The surface that this nanobody covered on its target, ribonuclease VapC from Opitutaceae, was made of helices and their adjoining loops, with nonpolar side chains lying among acidic and basic ones. Every structure and effect described here came from a computed assessment of the interface, not from measurement.

Target sequence: MLFDSEFIIRLAGQGGKPWQRRALAFIDANLDAPLYTSRICWTEFAEGCDSPAEVAAALDMFTVLEIDERVAWHASRIGRLLKGRGLHIGDNDIWIAATALAHALPLVSNNAKHFTRVPGLELRAY

Starting nanobody sequence: DVQLQASGGGSVQAGGSLRLSCVASQNIENMKGMGWYRQVPGSQRERVALIIKFISDEAGSVEGRFTISRDNAKNSIYLQMNNLKPEDSAVYYCRAYLNSEYWGQGTQVTVSS

Modelled complex:
Amino acid sequence: MLFDSEFIIRLAGQGGKPWQRRALAFIDANLDAPLYTSRICWTEFAEGCDSPAEVAAALDMFTVLEIDERVAWHASRIGRLLKGRGLHIGDNDIWIAATALAHALPLVSNNAKHFTRVPGLELRAY
Amino acid sequence: DVQLQASGGGSVQAGGSLRLSCVASQNIENMKGMGWYRQVPGSQRERVALIIKFISDEAGSVEGRFTISRDNAKNSIYLQMNNLKPEDSAVYYCRAYLNSEYWGQGTQVTVSS
């Protein structure tokens, strides 16, 4: 499963205790699966951190997936489709969705409004 | 492959305290998650507390009264239970996840009025 930036921020406690509790419960219910995030989500989380070591500690349980040619191809297809439909989901959200598609992973996010616009993306709320 | 030994249960009057211990046969730093669950006969196991890496939480029903903690040097997790109520009476199980789910044998907690 691939986790978005908001999930990670909430897991770290920055969205308050009720949200941290929900994020923890979701992780505990899914310990049988590998836990992924994108380099884009790493970057968004890092905006609130003072060092790379702080980011590494907070994301220790996640494997960070990089942007490669396969991810870039998926991002190009999403961008083309959305422009053709006059829709917008933000550049970072395109890259997050593309990472999930390139690796055939469900995306864990509560941003259904944007991510349901991406065809073939399996979305899981928490 | 992972053996969990829960202890520290017993009988106590309402308002009292108990501390449960769970000792693992392997290094708990390698566990993906650990926690405490409880079960009353005829009911499903209820999560009481969990710890995943350095993040811990207690269920809303025991919030402010129970605290989970970890001692890596002793390969142990603990459940400090304060202000105990009769509804806390149950068998308490520790759980660990490494490559699969592992459970301890459980320890009985009985809280009398």

Residues are numbered sequentially along each chain, without an antibody scheme. At the start, the binder's CDR2 laid L50, I52 and I55 across a patch that included target L11, L24, I27 and M61. Around it, binder R47 and R95 formed salt bridges with target D28, binder K53 with target D60, and binder D57 and E63 with target R21. K32 in CDR1 and Y97 in CDR3 both reached target L31. Each mutant was compared with the parent sequence, meaning the best design up to that point.

Under the I52E mutation, interaction with the target was predicted to be strongly disfavoured. This CDR2 isoleucine had rested against target L24, I27, D28 and M61, whereas the mutant could not be placed reliably. A glutamate there would probably have to shed water to sit among nonpolar groups, while also facing the negative charge of D28.

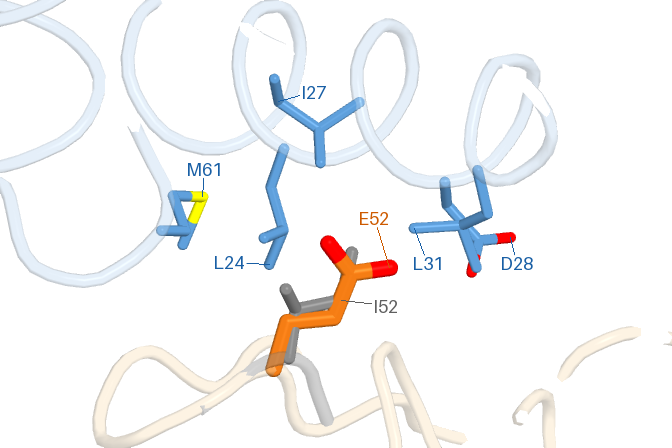
Binder mutation I52E near target L24, I27, D28, L31 and M61, with the old side chain gray, the new one orange and target residues blue. Each close-up shows one of several predicted models, with close polar atoms joined by dashes; the discussion ignores those that don't recur across predictions.

What K53N did to predicted binding was leave it about as it was. The CDR2 lysine had formed a salt bridge with target D60 and leaned on target M61. Asparagine gave up both but hydrogen-bonded to D60, which suggests that a neutral polar partner could serve this acid about as well. The parent sequence kept K53.

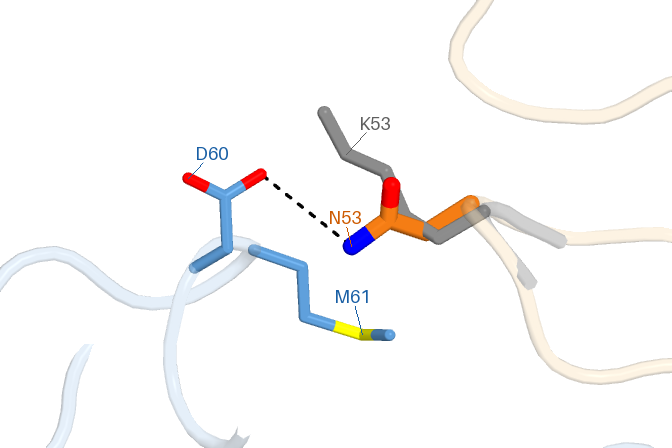
Binder mutation K53N beside target D60 and M61.

With the parent sequence as the baseline, G33A raised the computed affinity for the target. Glycine at this CDR1 position had only grazed target L31, and alanine's methyl group now packed against it. The gain plausibly came from filling that small gap, although alanine also restricts the backbone more than glycine does. G33A was carried forward.

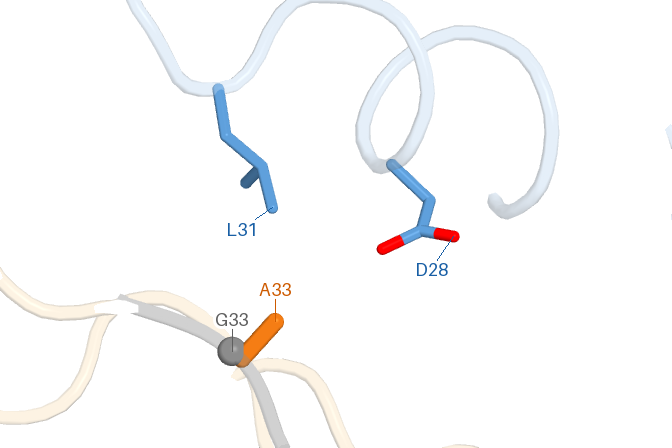
Binder mutation G33A beside target D28 and L31.

With F54I and I55F together in CDR2, the modelled association seemed to improve. F54 had made no lasting contact, but I54 settled against target A57 and A58. At position 55, phenylalanine kept the contacts with target L11 and L24, gave up Q20 and added A12, A58 and M61. A broad ring probably spanned this nonpolar patch better than isoleucine, though the two contributions were not separated. Both mutations entered the parent sequence.

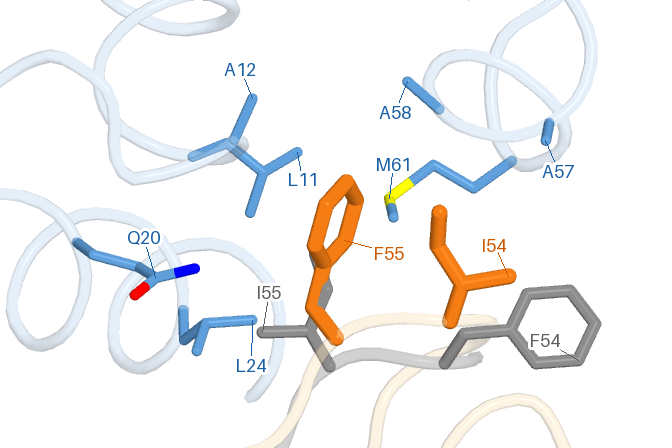
Binder mutations F54I and I55F among target L11, A12, Q20, L24, A57, A58 and M61.

In the mutant combining I54K, F55Y and R95E, interaction was predicted to be essentially unaffected. K54 only brushed target A57 and A58, while Y55 retained the phenylalanine's contacts and added a hydrogen bond to the backbone of A58. In CDR3, E95 lost the salt bridge to target D28, and binder Y37 lost its hydrogen bond to the same acid. Gains and losses may have cancelled, so the charge reversal could not be judged harmless in itself. None of the mutations was kept.

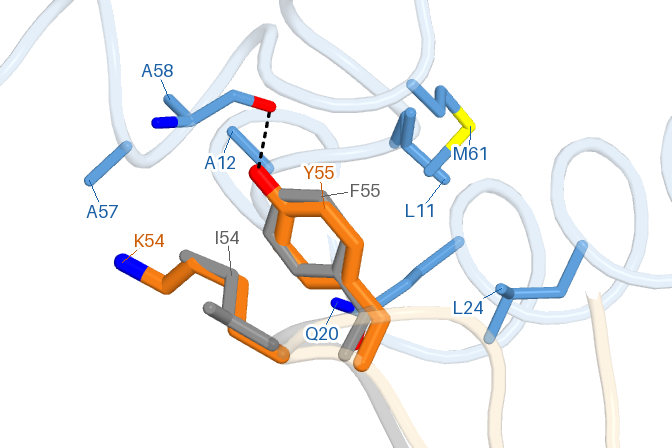
Binder mutations I54K and F55Y among target L11, A12, L24, A57, A58 and M61.

The joint effect of A33M and K53R was to leave computed binding roughly unchanged. Methionine packed against target L31, which binder A33 touched only lightly in this parent sequence. Arginine reproduced the lysine's salt bridge with target D60 and its contact with M61. Other contacts shifted, with binder Y97 gaining target D32 and binder F55 losing target L24. The larger side chains apparently offered no net benefit, and neither was adopted.

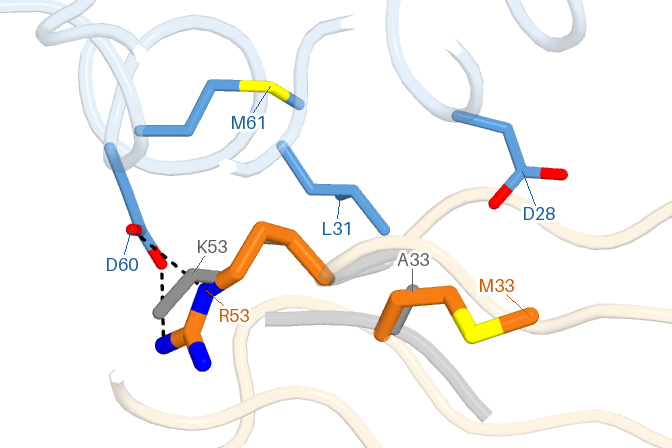
Binder mutations A33M and K53R with target D28, L31, D60 and M61.

Relative to the parent sequence, F55L sharply lowered the predicted affinity. The ring had reached target L11, A12, L24, A58 and M61, and with leucine no dependable arrangement of the complex emerged. Because leucine is also hydrophobic, the loss pointed to size and shape as the likely requirement. F55 stayed.

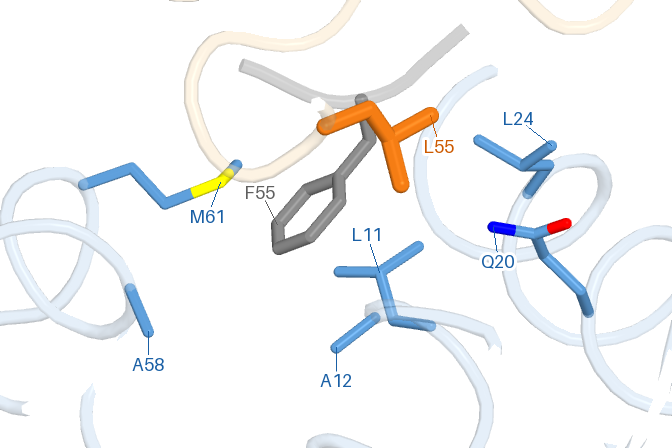
Binder mutation F55L among target L11, A12, Q20, L24, A58 and M61.

With S56T, the binder's association with the target seemed to improve in the prediction. Serine and threonine at this CDR2 position both made only glancing contact with target L24, so the contacts did not explain the gain. Threonine's branched side chain may have steadied the loop next to binder F55, but that was conjecture. S56T joined the parent sequence.

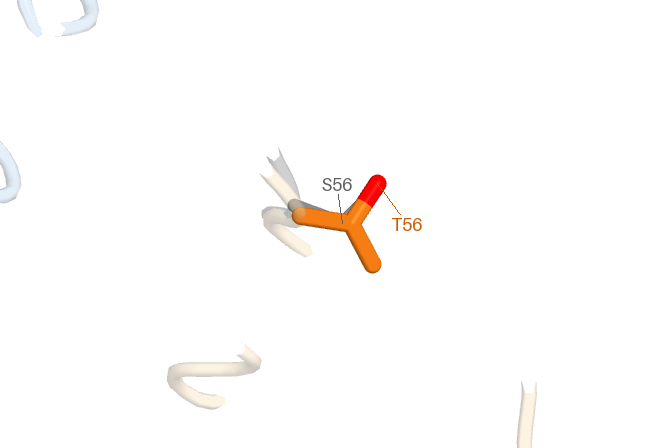
Binder mutation S56T, with no target residue near enough to be drawn.

Under the combination of I28V, L50R and E58H, interaction was predicted to be favoured. Binder position 28 in CDR1 made no consistent target contact either way, and position 58 in CDR2 kept its backbone hydrogen bond to target R21. R50 preserved the leucine's packing against target L24 and D28, extended it to A25 and formed a salt bridge with D28. Arginine can suit such a boundary because its hydrocarbon stem packs while its tip pairs with an acid.

Nearby, binder R47 lost its bridge to target D28 and lay close to the like-charged target R21, while binder D57 lost its bridge to R21 and gained contact with target L24. L50R made the most visible difference, but no mutant isolated it. All three mutations were carried forward.

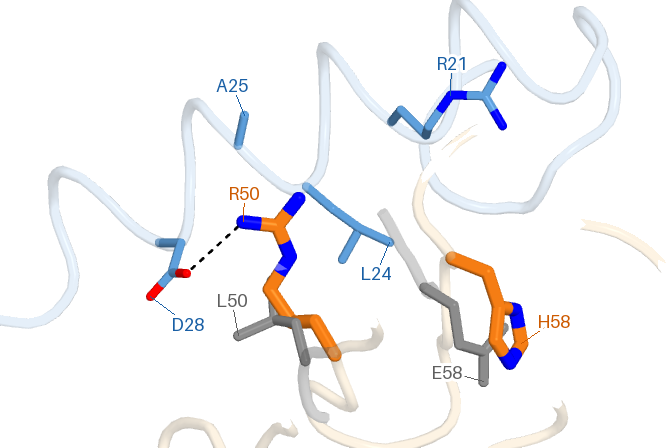
Binder mutations L50R and E58H with target R21, L24, A25 and D28.

What I52V, D57F and R95D together did to modelled binding was weaken it greatly. The shorter V52 still touched target D28 but no longer reached L24 or I27, and D95 lost the arginine's salt bridge to D28. F57 spread across target R21, L24, A25 and D28, yet that wider contact did not rescue the mutant. Binder K53 also lost its bridge to target D60. Any of the three mutations could have contributed, and all were discarded.

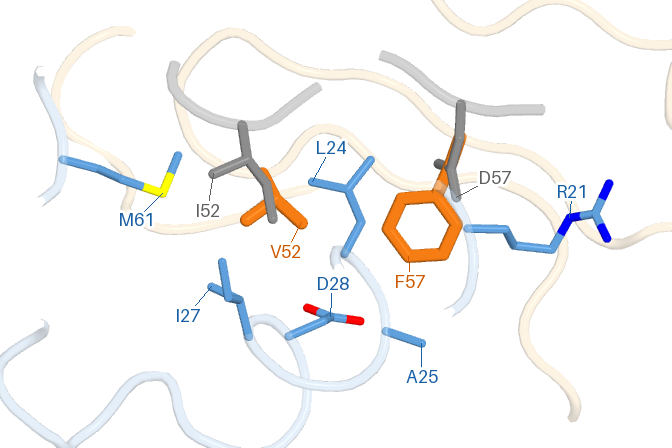
Binder mutations I52V and D57F among target R21, L24, A25, I27, D28 and M61.

Against the parent sequence, Y97L lowered the expected affinity by a wide margin. Both side chains at this CDR3 position packed against target L31, so the contacts left the drop unexplained. Tyrosine's flat ring may have covered L31 more fully or supported the shape of its own loop. Y97 was retained.

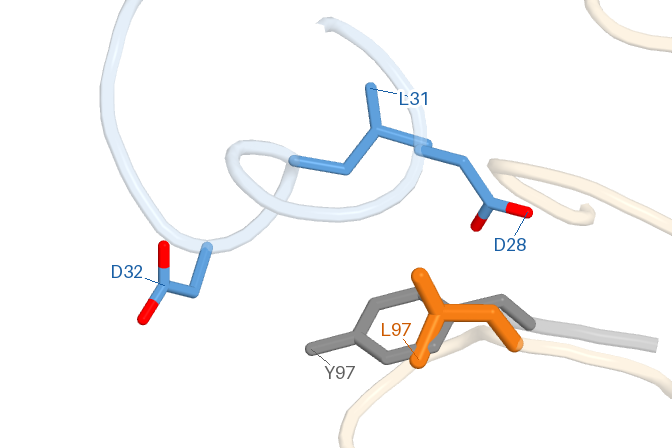
Binder mutation Y97L beside target D28, L31 and D32.

With I52S, the computed association seemed to deteriorate severely. Isoleucine had been in contact with target L24, I27 and D28, and the serine mutant found no convincing position on the target. Serine is uncharged, so repulsion alone could not account for the losses at this position. Missing hydrophobic bulk was an explanation that fitted glutamate, valine and serine alike. I52 remained.

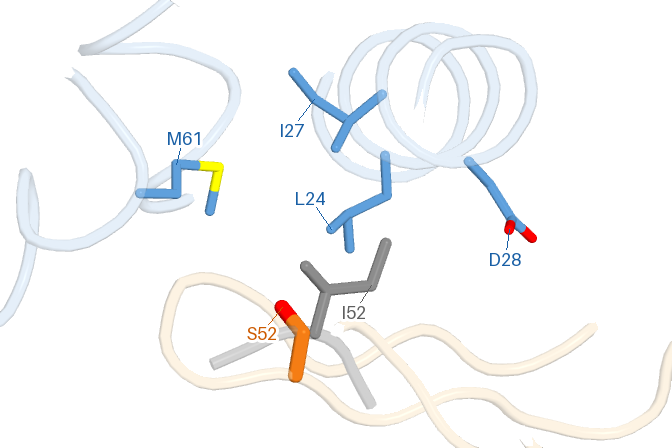
Binder mutation I52S, laid onto the pose of the parent sequence, with target L24, I27, D28 and M61.

For the mutant carrying K32G and F55L, interaction was predicted to be heavily disfavoured. Binder K32 had packed against target L31 and hydrogen-bonded to its backbone, while F55 had covered the patch around target L11 and M61. The new complex was too uncertain for its contacts to be read. Since F55L alone had already been very costly, this result said little about K32G, and neither mutation was kept.

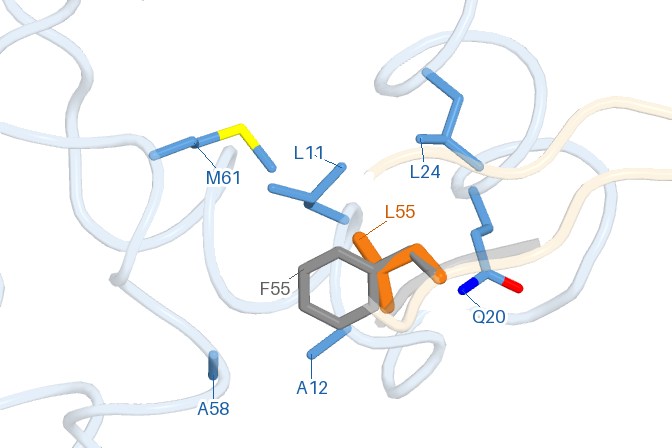
Binder mutation F55L, superimposed on the pose of the parent sequence, with target L11, A12, Q20, L24, A58 and M61.

The effect of D57M on predicted binding was to weaken it drastically. The CDR2 aspartate had lain against target R21 and L24, and no trustworthy binding mode emerged with methionine. D57 had no salt bridge to R21 in this parent sequence, so a broken ion pair was not the evident cause. A small acidic residue may have suited the basic surroundings or the loop's shape, which would also fit the poor showing of the mutant containing D57F. The aspartate stayed.

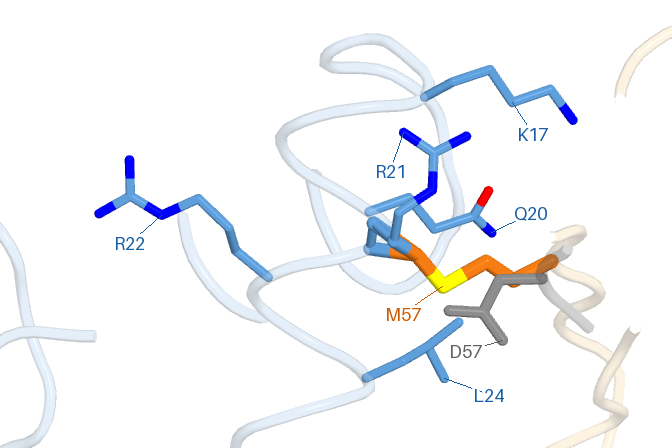
Binder mutation D57M near target K17, Q20, R21, R22 and L24.

Taking the parent sequence as the baseline, R95H greatly lowered the modelled affinity. Arginine had paired with target D28, whereas histidine, shorter and mostly uncharged, made no persistent contact. New salt bridges from binder K32 to target D32 and from binder D57 to target R21 did not compensate, and R95 was kept. Its bridge seemed important here, yet R95E had been tolerated earlier, so its value probably depended on the accompanying mutations or the parent sequence.

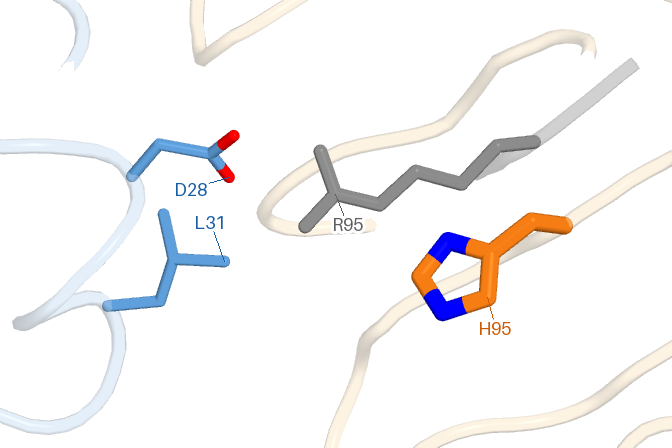
Binder mutation R95H beside target D28 and L31.

With F55L, now made alone in the updated parent sequence, the predicted association seemed to deteriorate. This time the complex could be read: leucine held on to target L11 and L24 but missed A12, A58 and M61, and binder I54 came away from target A57. The penalty was clear, though milder than before, and supported the inference that leucine was too small to span the patch. The mutation was dropped.

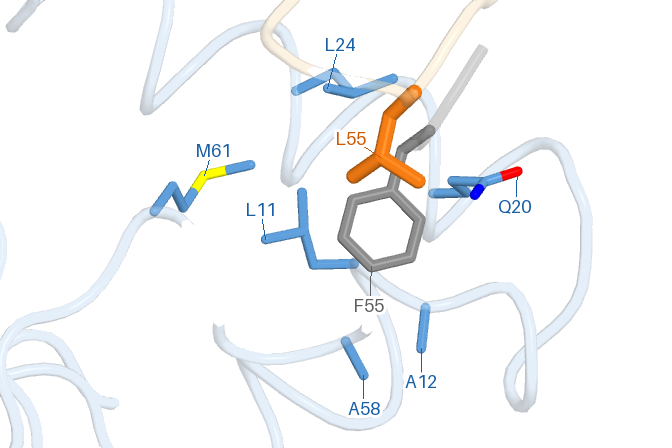
Binder mutation F55L with target L11, A12, Q20, L24, A58 and M61.

The best design overall carried I28V, G33A, L50R, F54I, I55F, S56T and E58H. It was predicted to bind far better than the starting nanobody, and its interface was modelled with confidence.

Final nanobody sequence: DVQLQASGGGSVQAGGSLRLSCVASQNVENMKAMGWYRQVPGSQRERVARIIKIFTDHAGSVEGRFTISRDNAKNSIYLQMNNLKPEDSAVYYCRAYLNSEYWGQGTQVTVSS

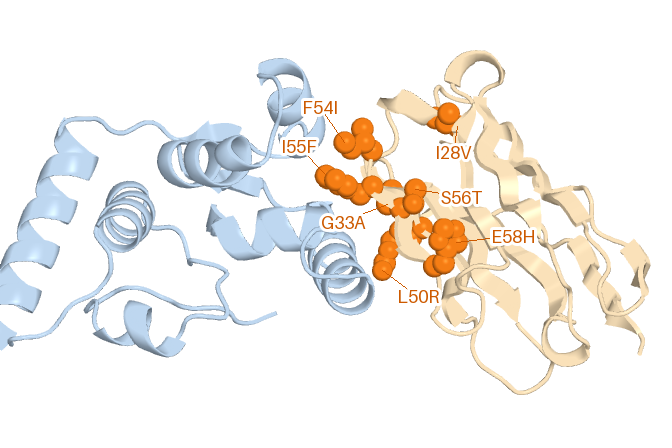
The whole final complex, with the target pale blue, the binder pale orange and side chains that differ from the start as orange spheres.

Against this target, the predictions favoured a hydrophobic centre supplied by CDR2: isoleucine at binder position 52 against target L24 and I27, and an aromatic ring at 55 across target L11, A12, L24, A58 and M61. Beside target L31, they preferred tyrosine to leucine at binder position 97 and alanine to glycine at 33. Threonine at 56 also helped, for no reason visible in the contacts.

Around that centre, the favoured design set arginines at binder positions 50 and 95 against target D28 and kept aspartate at 57 near target R21. Binder position 53 was more forgiving, with lysine, arginine or asparagine each able to engage target D60. The changes to avoid, on these predictions, were a small polar or acidic residue at 52, leucine in place of the rings at 55 and 97, a bulky nonpolar residue at 57 and, in the final background, loss of the arginine at 95.